# Reading an antibody interface on ThiamineS

An isoleucine on a strand of the bacterial ThiamineS protein lies at the heart of this site, touched by all three heavy-chain binding loops of the starting antibody Fv. Other nonpolar side chains surround it, with charged ones nearby. All structures and binding effects here are computed rather than measured, and may be mistaken.

Target: MVQITVKLFATLRNNRFKVDIREYPEGTTVLQVAEDLEIPEEELAITMVNGILLDVKHVLQDGDTLALFPPVGGG

Starting Fv: VH: QITLKESGPTLVKPTQTLTLTCTFSGFSIATDPPFASWIRQPPGKALEWLALILDPDEKFNNPSLKSRLTVTKDTSKNQVVLTMTNMDPVDTATYYCARAVNYLYYGYWGQGTLVTVSS VL: DIQMTQSPSSLSTSVGDRVTITCRASQGIDNKLAWYQQKPGKAPKLLIYEASRLQSGVASRFSGSGSGTDFTFTISSLQPEDVATYFCQQYYISPLTFGQGTKLEIK

The two are predicted to dock like this:
């Protein structure tokens, strides 16, 4: 299991949270975390891991901070 | 229509601190995320990305300049501000502010402001 | 950091000719590539995003293709107003990086 700090921004917070610490199996991707949170891929404009812009296919590591941003204008 | 305009000094002496302001029109950064970057272009050279400010105040600096750069926003003036310390003649460039479209590609640009660093 | 290498560095051709410019990334960037046009003294103008998608309001003679590391920008029939410098930008990972540009001129 890997422990991930997940930060949600703007409209992604609605009926969710601002920051939460979550556990996932090793090999879990950014997209899989979004799926767990019921965030459609079209709502992911910018994904950051530890302050680095990365793709949704990126595999998360233990202790990573994941920040998710929706499209500009809240789409 | 969304527009951006850079303002600040055009001449700075070496070691001084540069402060540039990007003023937004056509939307409010108090209610909508700025999704803005500072990008510079030395005369005749490639563009260099400096910094990014997202909603709410998430900021990412180019690692090569990280200790010299500060980006803030002033929602009361609808502005994003770049501060860059210890200016050097190699920092002479046109400085742009730009706003992202969906991903980090930029559809909205200010006209740019040339900053010359000289004794 | 991802380096973006463009070729050619400059190009001189005739109105009506097909123009091709290439951009190579130092590592795979999927389709996270944009193309810009910049005229002297002006800010860049976004032409293409996601390697091949035309930005709203941009003429259809402009196009892009490629994925991974090798990308191509094409003007199908060069017009007088297309004289400019063209450059690519990757937005796959930070820091965001730009190609050095291709200066396009008319004979």

Binder residues carry H: for the heavy chain or L: for the light chain, and target residues have no prefix. Numbering is sequential along each chain, not by an antibody scheme. Each candidate is built on, and compared with, the best design so far, called the reference.

## H:N102G + L:S94G

In the H:N102G + L:S94G candidate, the predicted bond with the target is far stronger than in the starting design. H:Asn102, in CDR-H3, only grazes Ala45, Ile46, Pro71 and Val72, whereas glycine makes a backbone-to-backbone hydrogen bond with Val72. In CDR-L3, L:Ser94 already hydrogen-bonds to the Leu53 backbone, and glycine does so through its own main chain.

Shedding side chains may let both loops settle closer, though their contributions cannot be separated. This candidate becomes the reference.

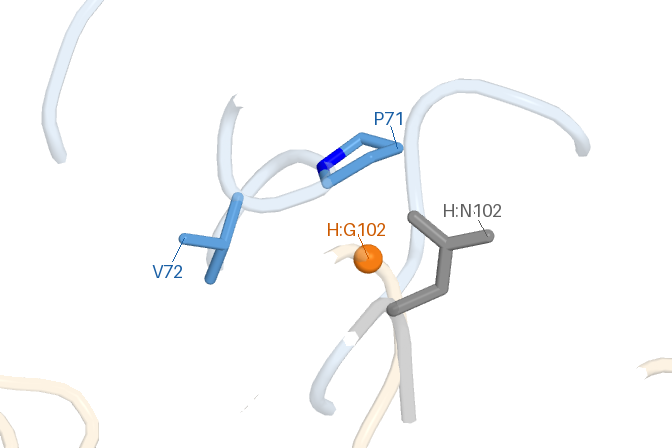
H:N102G beside Pro71 and Val72, with the old side chain in gray, the new residue in orange and the target in blue. These views use one predicted model apiece and draw its polar contacts as dashes; the text goes by what most predictions agree on, which may be fewer bonds.

## H:D55P + L:G94S

If the binder takes on H:D55P + L:G94S, its engagement will likely be severely impaired. H:Asp55, in CDR-H2, rests against Phe9, while proline only skims Phe9 and Phe69, and the nearby salt bridge from H:Glu58 to Lys7 disappears. The restored serine keeps the backbone bond to Leu53 and even adds contact there. Proline's rigid ring may distort CDR-H2, but serine could share the blame. Neither change is kept.

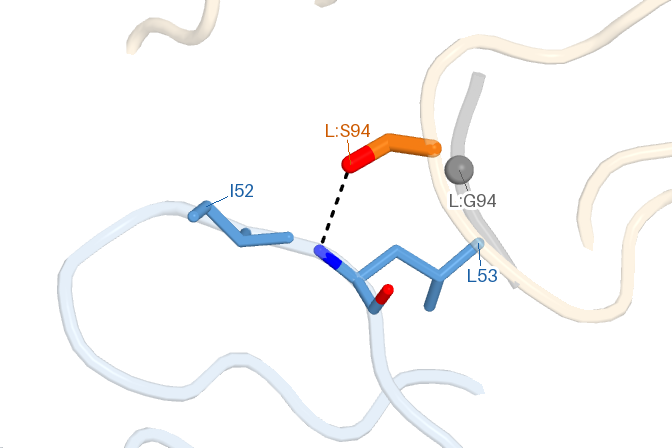
L:G94S with Ile52 and Leu53.

## H:L104Y + H:Y108Q

Once H:L104Y + H:Y108Q is introduced, the Fv is predicted to become a much weaker binder. In CDR-H3, H:Leu104 nestles against Ile46 and Leu53, while H:Tyr108 has no stable target contact. The candidate cannot be placed reliably on the target, so its contacts are unknown. Tyrosine may be too bulky for the leucine's place. The reference stands.

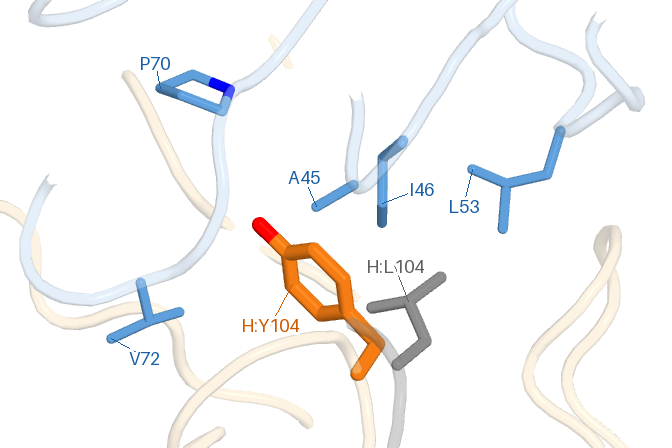
H:L104Y with Ala45, Ile46, Leu53, Pro70 and Val72.

## H:Y103L + L:G94W

Following H:Y103L + L:G94W, computed affinity falls sharply. H:Tyr103 lies against Leu44 and Ala45, and leucine retains only Ala45. Tryptophan leans on Leu53 but gives up glycine's backbone bond, plausibly because its bulk holds the loop away. A new salt bridge from H:Asp55 to Arg13 does not rescue the pair, which is dropped.

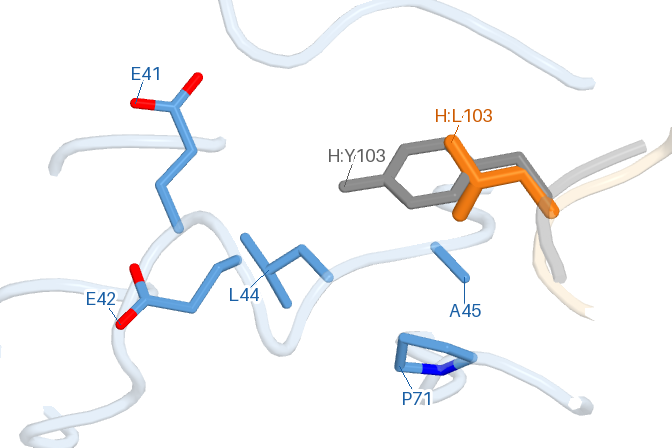
H:Y103L with Glu41, Glu42, Leu44, Ala45 and Pro71.

## H:P56E

For H:P56E, modelled binding shows a gain over the reference. Proline at this CDR-H2 position makes no lasting contact. Glutamate lies against Phe9 and forms a salt bridge with Arg13, on a target helix. Its chemistry seems to suit both neighbors, offering methylene groups to the ring and a carboxylate to the positive charge. Made alone, this change earns the credit and joins the reference.

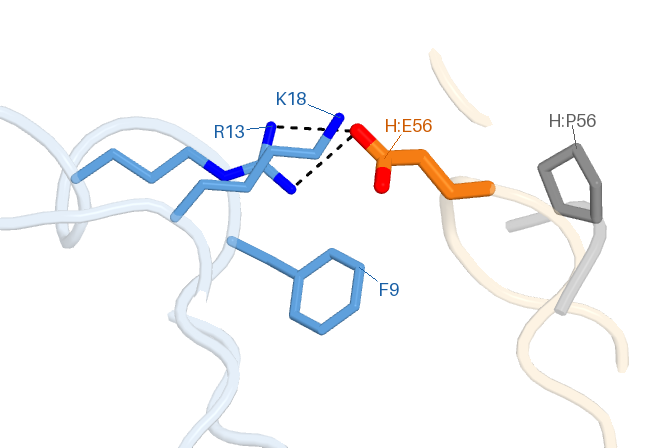
H:P56E with Phe9, Arg13 and Lys18.

## H:E58D + H:G102K

In the H:E58D + H:G102K candidate, the bond with the target is expected to be far weaker. Aspartate still meets Phe9 and Phe69 but loses the Lys7 salt bridge, probably because it is one methylene shorter. Lysine preserves the backbone bond to Val72 and adds contact with Pro71, while H:Asp55 slips off both phenylalanines. Either lost reach or added bulk could be responsible, and both changes are discarded.

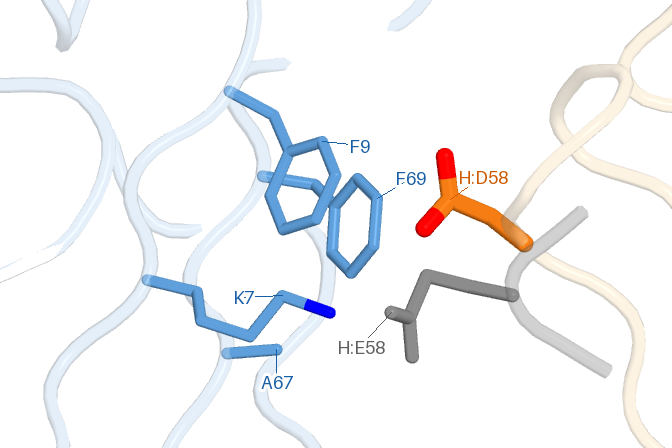
H:E58D with Lys7, Phe9, Ala67 and Phe69.

## L:Y92S + L:G94L

If the binder adopts L:Y92S + L:G94L, its engagement will likely suffer greatly. L:Tyr92 both touches and hydrogen-bonds to the target's Asp55, and the much shorter serine does neither. L:Leu94 merely brushes Leu53, without glycine's backbone bond. CDR-L3 thus loses two attachments at once, which may explain the size of the loss. The reference is unchanged.

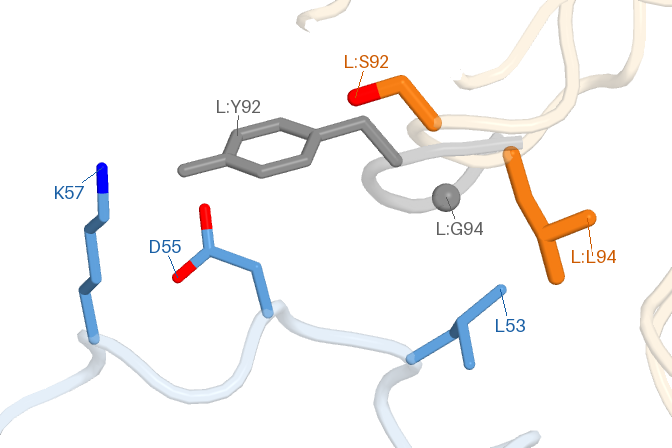
L:Y92S + L:G94L with the target's Leu53, Asp55 and Lys57.

## L:S56T + L:I93L

With L:S56T + L:I93L in place, the Fv becomes a weaker binder in the prediction. Neither serine nor threonine at the CDR-L2 position engages the target steadily, and L:Leu93 touches Leu54 and Asp55 just as isoleucine does. The contacts do not explain this loss, and the pair is set aside.

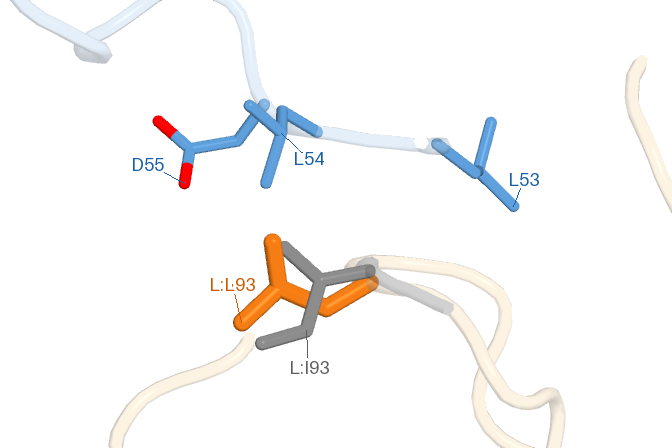
L:I93L with the target's Leu53, Leu54 and Asp55.

## H:V101L + H:L104M

Predicted affinity after H:V101L + H:L104M drops far below that of the reference. H:Val101 has a faint contact with Val72 that leucine lacks. Methionine keeps Ile46 but lets go of Leu53, suggesting that a flexible, unbranched chain spans the two less well than H:Leu104 does. Neither change carries forward.

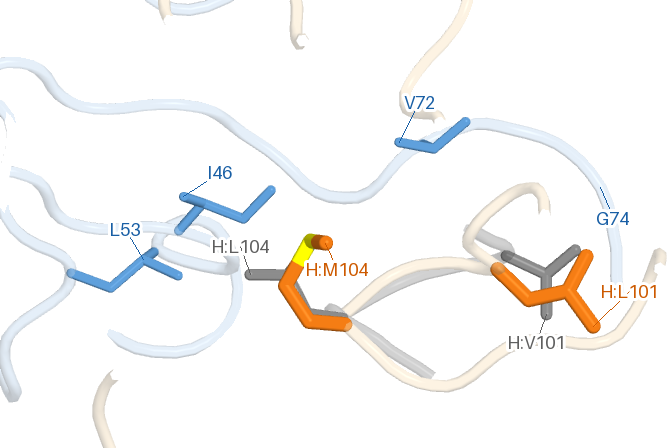
H:V101L + H:L104M with Ile46, Leu53, Val72 and Gly74.

## H:A100S + H:Y108N

For H:A100S + H:Y108N, the computed result is a large loss of binding. H:Ala100 and H:Tyr108 only graze Val72 and Gly74, respectively, and their replacements hold no stable contact. Elsewhere, H:Gly102 loses its bond to Val72, and H:Asp55 leaves Phe9 and Phe69. The original residues may therefore help by supporting the shape of CDR-H3. Both stay in the reference.

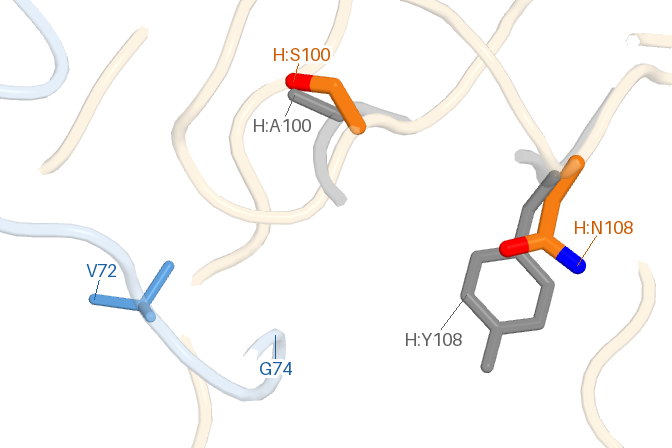
H:A100S + H:Y108N with Val72 and Gly74.

## H:E56Y + H:A100E

In the H:E56Y + H:A100E candidate, the modelled bond is far weaker than in the reference. No trustworthy bound arrangement emerges, so any explanation is tentative. Tyrosine cannot replace glutamate's salt bridge to Arg13, and H:Glu100 puts a larger, charged group where alanine sits near the nonpolar Val72. The pair is rejected.

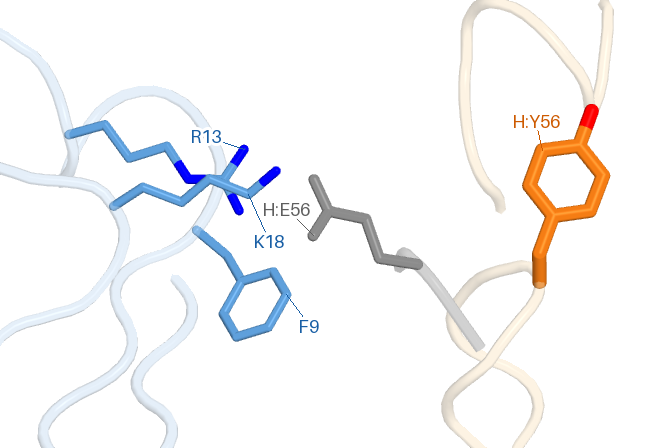
H:E56Y, laid onto the reference's pose, with Phe9, Arg13 and Lys18.

## H:F35Y + H:Y103S

If the binder takes on H:F35Y + H:Y103S, its engagement will likely be enhanced. In CDR-H1, H:Phe35 touches Ile46, Phe69 and Val72, while tyrosine keeps only Val72. H:Ser103 gives up Leu44 but stays against Ala45 and gains a hydrogen bond to its backbone. That bond may outweigh the lost packing, although neither change is tested alone. Both enter the reference.

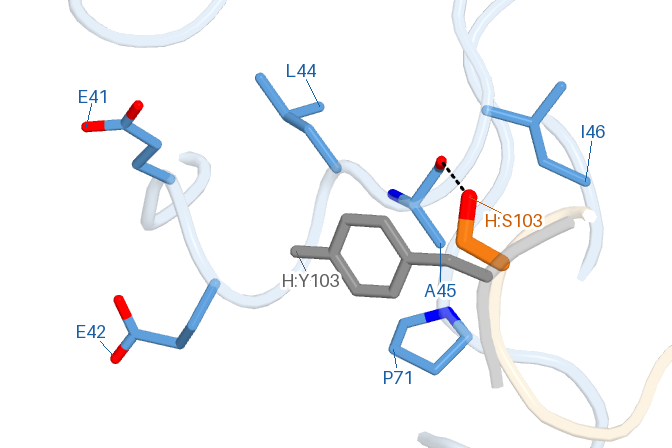
H:Y103S with Glu41, Glu42, Leu44, Ala45, Ile46 and Pro71.

## H:L104W

Once H:L104W is introduced, the Fv is expected to bind much more weakly. Tryptophan touches Ile46 and Leu53 as leucine does, but H:Asp55 loses Phe9 and Phe69, and H:Glu56 loses Phe9. The large ring may shift the Fv enough to unseat part of CDR-H2, a reminder to look beyond the changed residue. Leucine stays.

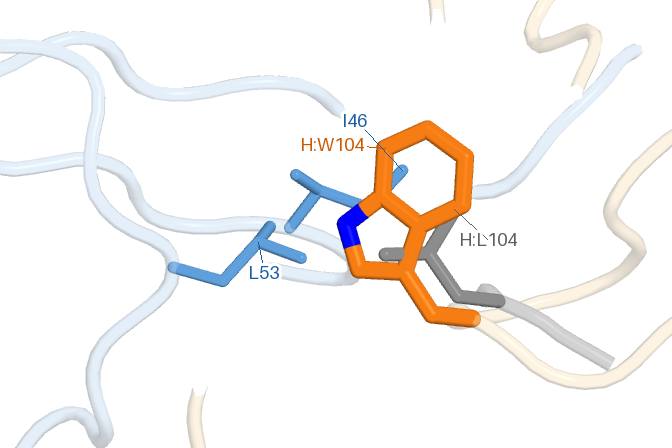
H:L104W with Ile46 and Leu53.

## H:A36I

Following H:A36I, predicted affinity is roughly maintained. Neither side chain at this CDR-H1 position holds a contact with the target. The neighboring H:Tyr35 picks up Ile46 without evident benefit, and the reference keeps alanine.

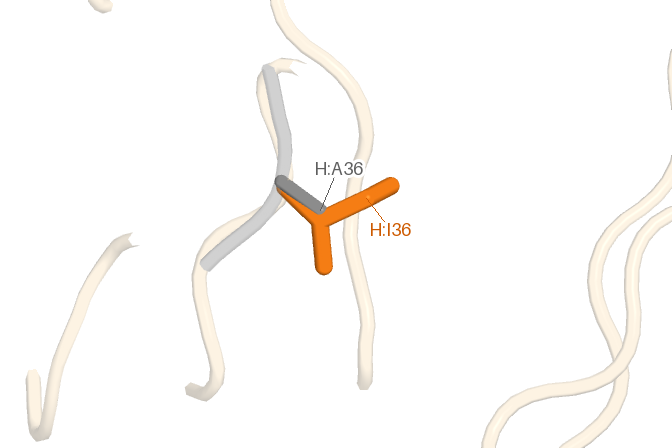
H:A36I, with no target residue close enough to draw.

## H:K59R

For H:K59R, computed binding comes out about level with the reference. Lysine and arginine, both long and positive, only skim Met48 and Gly51 from CDR-H2. H:Tyr35 again picks up Ile46, and the change is not adopted.

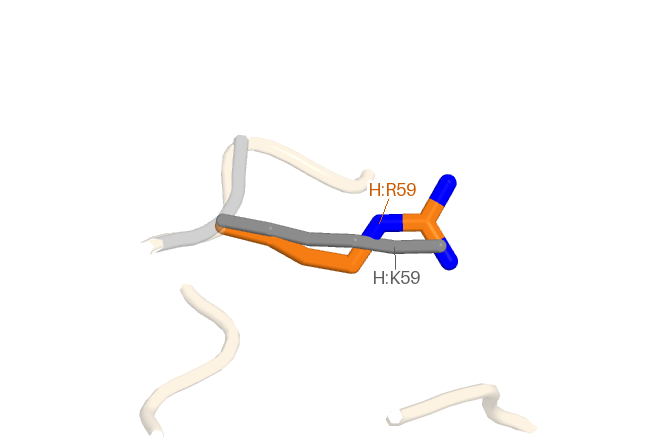
H:K59R, with no target residue near enough to show.

## The best design

The best candidate carries H:F35Y + H:P56E + H:N102G + H:Y103S + L:S94G. It is predicted to bind far better than the start, and its interface is modelled with confidence.

Final Fv: VH: QITLKESGPTLVKPTQTLTLTCTFSGFSIATDPPYASWIRQPPGKALEWLALILDEDEKFNNPSLKSRLTVTKDTSKNQVVLTMTNMDPVDTATYYCARAVGSLYYGYWGQGTLVTVSS VL: DIQMTQSPSSLSTSVGDRVTITCRASQGIDNKLAWYQQKPGKAPKLLIYEASRLQSGVASRFSGSGSGTDFTFTISSLQPEDVATYFCQQYYIGPLTFGQGTKLEIK

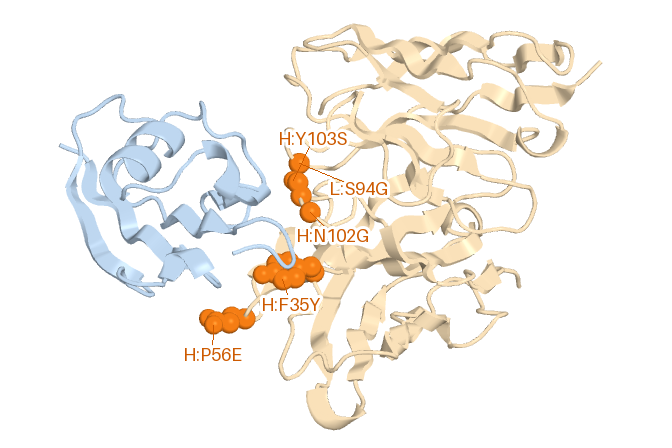
The final complex, with the target in pale blue, the binder in pale orange and side chains that differ from the start as orange spheres.

## What this target wants

The predictions favor a nonpolar center of well-matched size: H:Leu104 across Ile46 and Leu53, H:Leu54 on Ile46 and Phe69, H:Phe60 on Met48, Ile52 and Leu53, and H:Tyr35 on Val72. Around it they favor small residues that hydrogen-bond to the target's backbone, namely H:Gly102 to Val72, H:Ser103 to Ala45 and L:Gly94 to Leu53, although the evidence for each comes from paired changes.

At the rim, the preferred design uses long acidic side chains, with H:Glu56 reaching Arg13 and H:Glu58 reaching Lys7 while both lie against Phe9. In the light chain, L:Tyr92 holds the target's Asp55, L:Ile93 covers Leu54 and L:Asp30 pairs with Lys57.

The clearest predicted liability is a large aromatic ring in place of H:Leu104. The paired changes also caution against adding side chains at the two glycines, shortening H:Glu58 or L:Tyr92, replacing H:Asp55 with proline, and making H:Ala100 polar or charged.